Nanobody mutations against a bacterial endoribonuclease L-PSP

Target, endoribonuclease L-PSP: MRINTENAPAALGPYSQAIKKDNLCFVSMQLGLNPSTGEIVSREAKEQTRQAIKNVEAILKKCELSLKDVVKATLYITDLNDFAAVNEVYAEYFANKPARSLVVQAAMPKDAKVALDVIATRGDDLTDELDYRER

Starting nanobody (both chains numbered sequentially): QVQLQESGGGLVQAGGSLRLSCAASGNTISTYAMGWYRQAPGKEREFVAGIWGGSTNYADSVKGRFTISRDNAKNTVYLQMNSLKPEDTAVYYCAAAKDAFVIGYWGQGTQVTVSS

All structures and binding effects described here come from computation, not experiment.

Round 1. Asn57 to Tyr changes a CDR2 residue with no steady target contact. Ile103 to Phe changes a CDR3 residue that packs against target Ala10, Ala11 and Leu12 and shares a backbone hydrogen bond with Ala10. Were the binder to take on both, the predicted result would be a large loss of binding. No reliable complex emerges. The ring at 103 may crowd the target loop, though Tyr57 could also contribute.

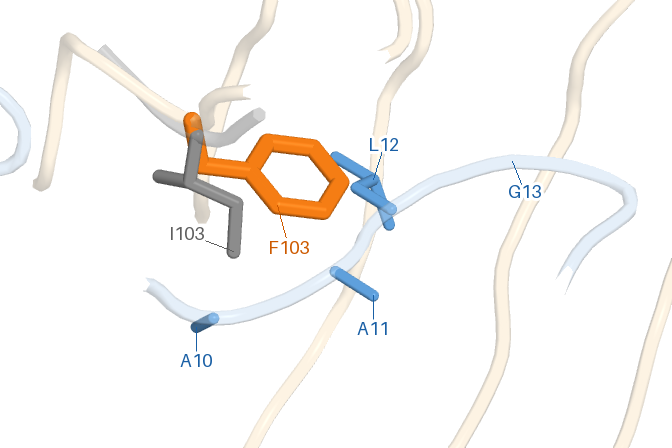
Ile103 to Phe, overlaid on the earlier complex near target Ala10 to Gly13, with the old side chain gray, the new one orange and target residues blue. Only one of the repeated predictions is pictured each time, with dashes for its possible hydrogen bonds; the description keeps to bonds found in a majority of the models.

Round 2. Ala95 to His and Asp99 to Gly alter CDR3 residues that respectively graze target Leu12 and rest against target Pro109. Predicted binding drops sharply, and the variant has no dependable placement. Histidine may be too bulky near Leu12, or glycine may give up useful packing.

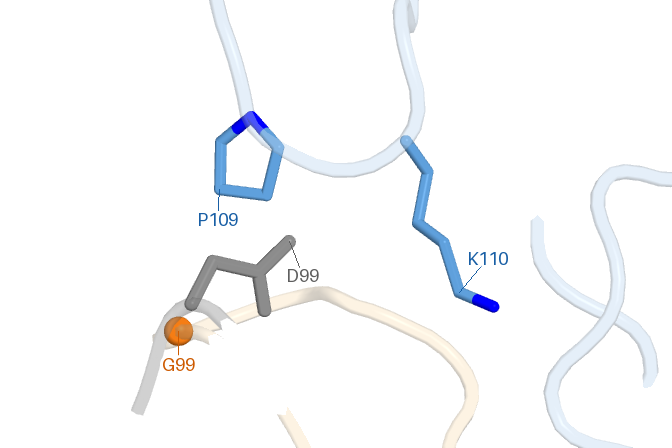
Asp99 to Gly, overlaid on the earlier complex near target Pro109 and Lys110.

Round 3. Phe101 to Ile accompanies Ile103 to Val. Phe101 packs against target Tyr15 and hydrogen-bonds to it through its backbone, while Ile103 lies along target Ala10 to Leu12. Against the starting design, the predicted advantage goes to the variant by a wide margin. Ile101 keeps the Tyr15 bond, meets target Pro109 and adds a backbone hydrogen bond with target Leu12. Val103 retains the Ala10 bond, and binder Trp52 and Val102 gain packing on target Leu12 and Pro9, respectively. The smaller pair may let CDR3 settle closer. This becomes the working design.

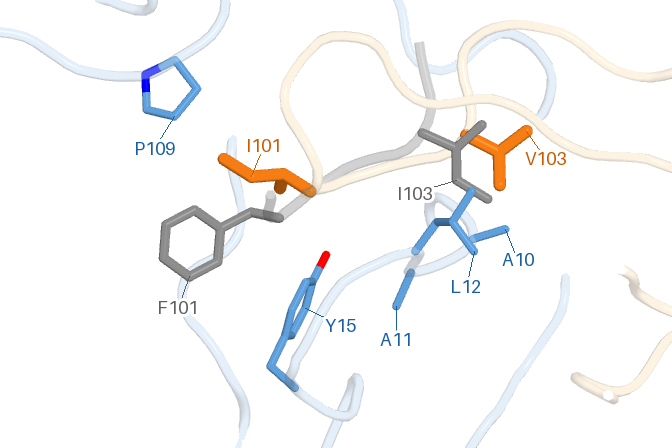
Phe101 to Ile and Ile103 to Val, with target Ala10, Ala11, Leu12, Tyr15 and Pro109.

Round 4. Trp52 to Ile replaces a CDR2 ring covering target Leu12, Gly13 and Pro14. Tyr58 to Glu and Ala95 to Trp change residues that only brush target Arg2 and Leu12, respectively. This form is predicted to grip far less tightly, and its position is uncertain. Lost aromatic cover and crowding at 95 are both plausible causes.

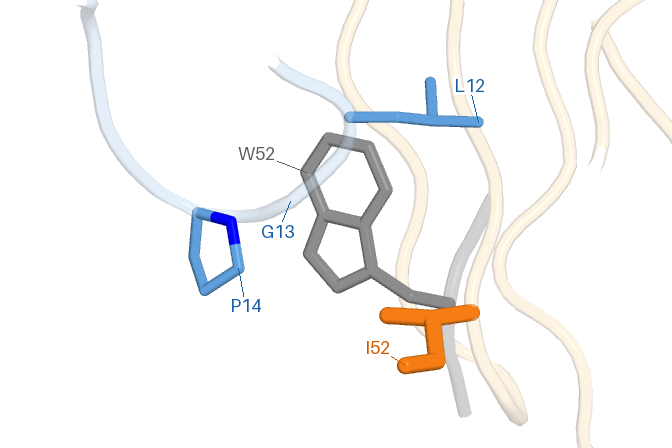
Trp52 to Ile, overlaid on the earlier complex near target Leu12, Gly13 and Pro14.

Round 5. Ala95 to Asp and Gly104 to Ser modify residues in marginal contact with target Leu12 and Thr37, respectively. The computed call is much worse, with no trustworthy complex. A charge beside a hydrophobic leucine may be costly, and serine may restrict the CDR3 backbone.

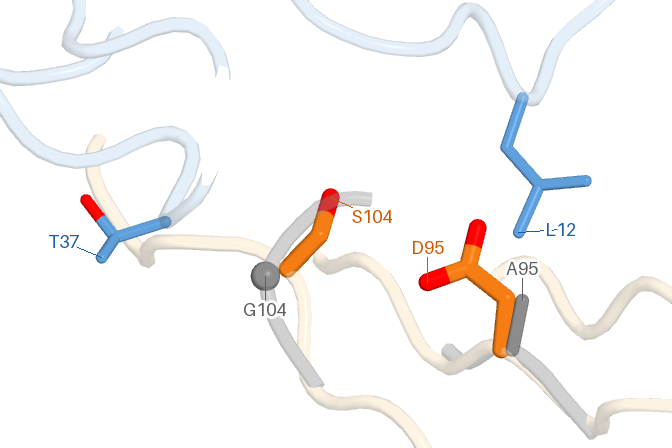
Gly104 to Ser and Ala95 to Asp, overlaid on the earlier complex near target Leu12 and Thr37.

Round 6. Asn57 to Asp changes a residue now just within reach of target Arg2, and Ala100 to Gly trims one that skims target Leu12 to Tyr15. With these mutations, the predicted hold tightens. Asp57 forms a salt bridge with Arg2, while Gly100 keeps the same light contacts. The charge pair is the likelier explanation, although it is not tested alone. Both mutations join the working design.

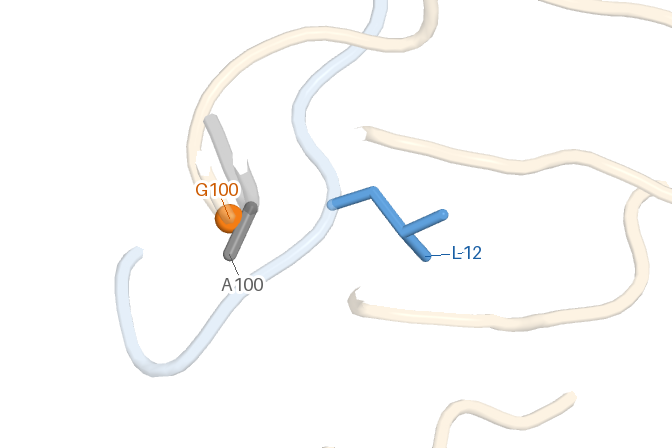
Ala100 to Gly, with target Leu12.

Round 7. Asp57 to Gln replaces the salt-bridge partner of target Arg2, and Tyr58 to Ile replaces a ring that grazes the same arginine. Were the binder to adopt them, the expected result would be weaker binding. Gln57 only brushes target Arg2 and Gly13, Ile58 has no steady contact, and binder Glu44 loses a hydrogen bond to the backbone of target Glu6. The loss is consistent with a useful negative charge at 57.

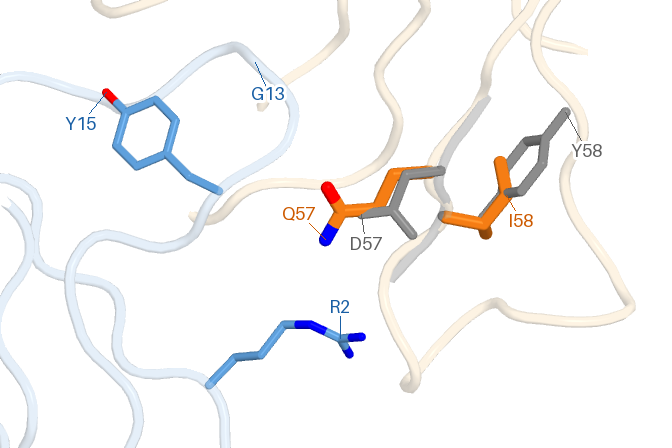
Asp57 to Gln and Tyr58 to Ile, with target Arg2, Gly13 and Tyr15.

Round 8. Val102 to Thr alters a residue packed against target Pro9 and Leu33. Val103 to Ile enlarges one that contacts target Ala10 and Leu12. Predicted binding falls steeply. Thr102 keeps only Leu33, and the backbone bonds from binder 103 to target Ala10 and binder 101 to target Leu12 disappear. Ile103 makes the Ala10 bond in the starting design, so its size alone is an incomplete explanation. The polar threonine may also unsettle the loop.

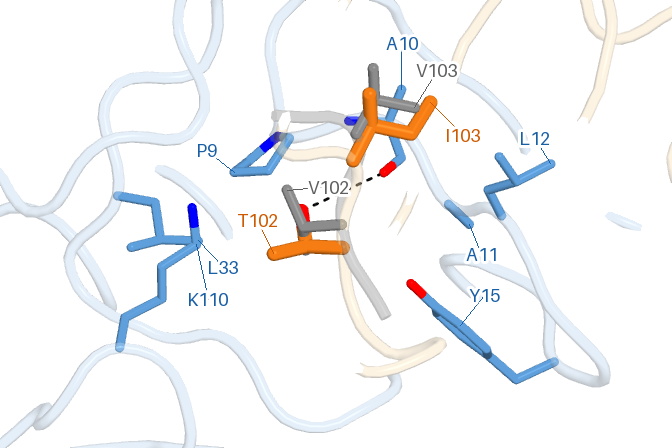
Val102 to Thr and Val103 to Ile, with target Pro9 to Leu12, Tyr15, Leu33 and Lys110.

Round 9. Trp52 to Thr shrinks the residue covering target Leu12 to Pro14, and Val103 to Trp enlarges the one against target Ala10 and Leu12. In the predicted comparison, the working design has a large advantage. The variant cannot be placed reliably. Either lost packing at 52 or excess bulk at 103 could account for this.

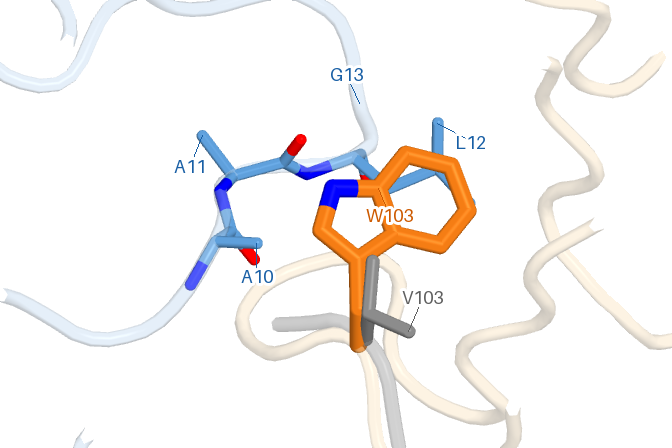
Val103 to Trp, overlaid on the earlier complex near target Ala10 to Gly13.

Round 10. Gly35 to Gln, in CDR1, and Ala95 to Leu enlarge residues at the edge of target Leu12. Ile101 to Met changes a residue that packs against target Tyr15 and Pro109 and bonds through its backbone to Leu12 and Tyr15. This form is modelled to grip much less tightly, with no credible binding arrangement. The larger side chains may fill space that Leu12 needs, although Met101 cannot be excluded.

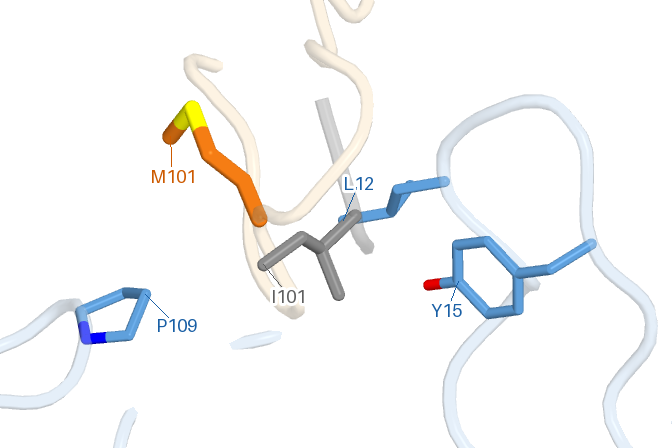
Ile101 to Met, with target Leu12, Tyr15 and Pro109.

Round 11. Ala96 to Gly trims a residue grazing target Leu12, and Val102 to Met lengthens the one against target Pro9 and Leu33. The predicted call is worse. Met102 keeps its packing and also reaches target Leu31, but binder Ile101 loses its backbone bonds to target Leu12 and Tyr15. A longer side chain or a more flexible backbone may shift CDR3 out of alignment.

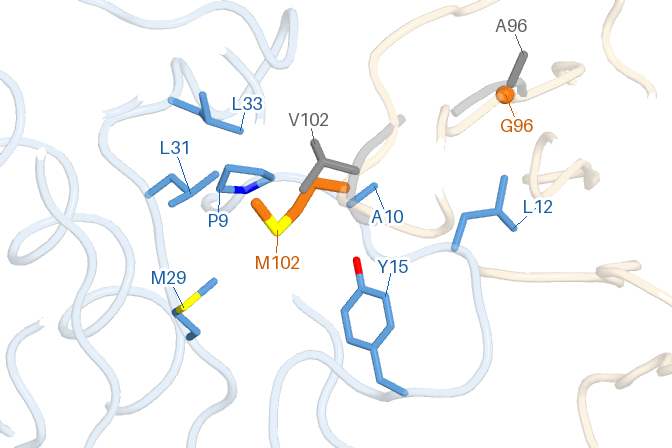
Val102 to Met and Ala96 to Gly, with target Pro9, Ala10, Leu12, Tyr15, Met29, Leu31 and Leu33.

Round 12. Ala33 to Met changes a CDR1 residue resting on target Leu12. Tyr58 to Asn and Gly100 to Ile change residues that lightly touch target Arg2 and Leu12 to Tyr15, respectively. With these mutations, the modelled hold loosens. Met33 extends to target Gly13, Asn58 still grazes Arg2, and Ile100 brushes only Tyr15. The contacts offer no clear cause, though branched isoleucine may suit this part of CDR3 poorly.

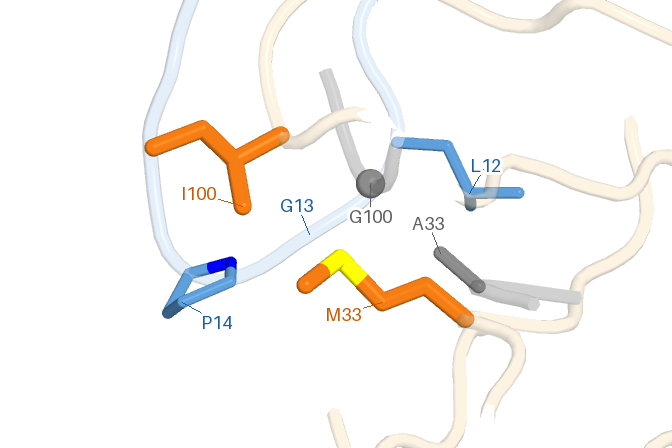
Ala33 to Met and Gly100 to Ile, with target Leu12, Gly13 and Pro14.

Round 13. Val102 to Phe and Val103 to Asp replace the valines that together contact target Pro9, Ala10, Leu12 and Leu33. Were the binder to carry both, the predicted result would be a loss of binding. Phe102 moves onto Ala10, while Asp103 loses its packing and backbone bond and only skims target Thr37, Glu39 and Lys110. Binder Ile101 also loses its backbone bonds. Bulk and charge on this nonpolar surface probably displace CDR3.

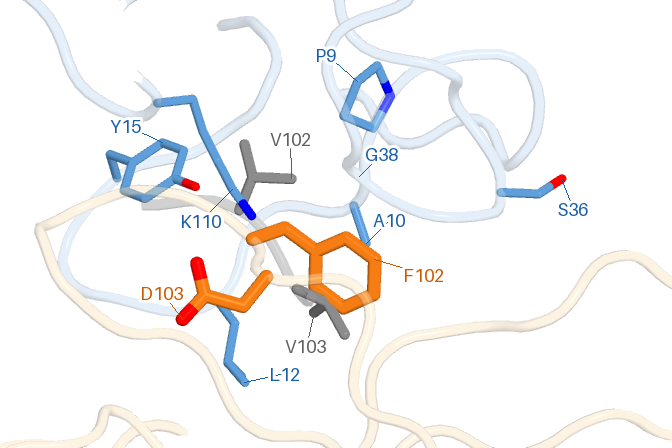
Val102 to Phe and Val103 to Asp, with target Pro9, Ala10, Leu12, Tyr15, Ser36, Gly38 and Lys110.

Round 14. Gly54 to Ser changes a CDR2 residue without steady contact, Tyr58 to Phe one grazing target Arg2, and Ile101 to Phe the one against target Tyr15 and Pro109. Predicted binding goes up. Phe101 keeps that packing and the backbone bonds to target Leu12 and Tyr15, and it adds target Leu31. Contacts at 54 and 58 are unchanged, so the ring at 101 is the likeliest contributor. Its return also suggests that Val103 matters more than Ile101 in round 3. All three mutations enter the working design.

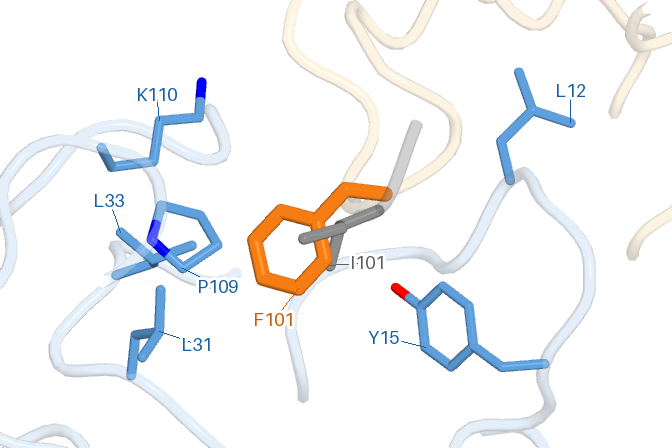
Ile101 to Phe, with target Leu12, Tyr15, Leu31, Leu33, Pro109 and Lys110.

Round 15. Asp57 to Asn neutralizes the partner of target Arg2, Gly100 to Ala adds a methyl near target Leu12 to Tyr15, and Phe101 to Gln replaces the ring against target Tyr15, Leu31 and Pro109. The predicted advantage lies heavily with the working design. The salt bridge disappears, and binder Lys63 sits near the like-charged Arg2. Gln101 keeps its backbone bonds but packs only against target Gly13. New contacts from binder Ala100 to target Pro109 and Lys110, and from binder Asp99 to Lys110, apparently cannot offset the lost charge pair and hydrophobic packing.

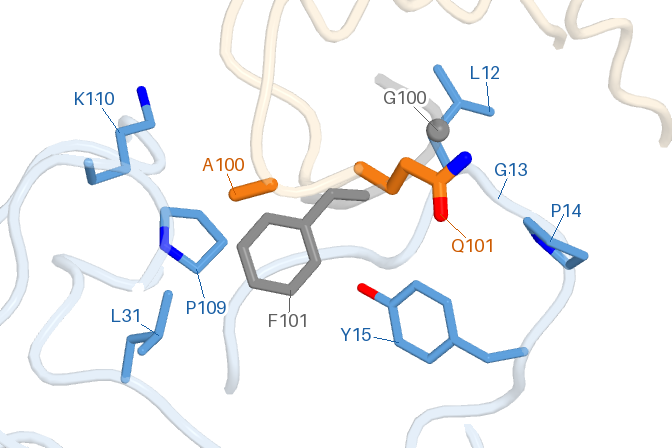
Phe101 to Gln and Gly100 to Ala, with target Leu12 to Tyr15, Leu31, Pro109 and Lys110.

The best design is that of round 14, which has a confidently modelled interface and is predicted to bind far better than the start. It carries Gly54 to Ser, Asn57 to Asp, Tyr58 to Phe, Ala100 to Gly and Ile103 to Val.

Final nanobody: QVQLQESGGGLVQAGGSLRLSCAASGNTISTYAMGWYRQAPGKEREFVAGIWGSSTDFADSVKGRFTISRDNAKNTVYLQMNSLKPEDTAVYYCAAAKDGFVVGYWGQGTQVTVSS

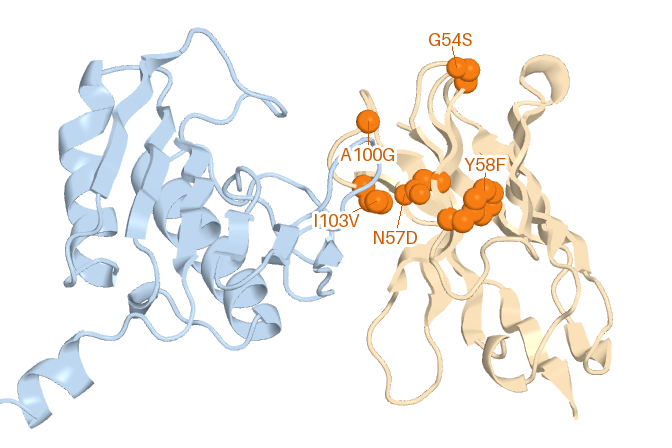
The final complex, with the target pale blue, the binder pale orange and side chains that differ from the start as orange spheres.

The predictions favor a binder that wraps the target loop from Pro9 to Tyr15. Binder Ala33, Phe47, Ala97 and Val103 surround target Leu12, Tyr37 and Trp106 meet target Ala10, and Trp52 covers target Gly13 and Pro14. CDR3 does best with a hydrophobic ring at 101 and compact valines at 102 and 103, with the backbone of 101 bonded to target Leu12 and Tyr15 and that of 103 to target Ala10. At the periphery, Asp57 pairs with target Arg2, while framework Glu44 pairs with target Lys62 and, with Arg45, bonds to target Glu6.

Because every round combines mutations, these single-position preferences remain inferences. The predictions argue against enlarging binder positions 35, 95 or 100, shrinking Trp52, neutralizing Asp57, placing polar side chains at 101 to 103, or adding bulk at 102 and 103.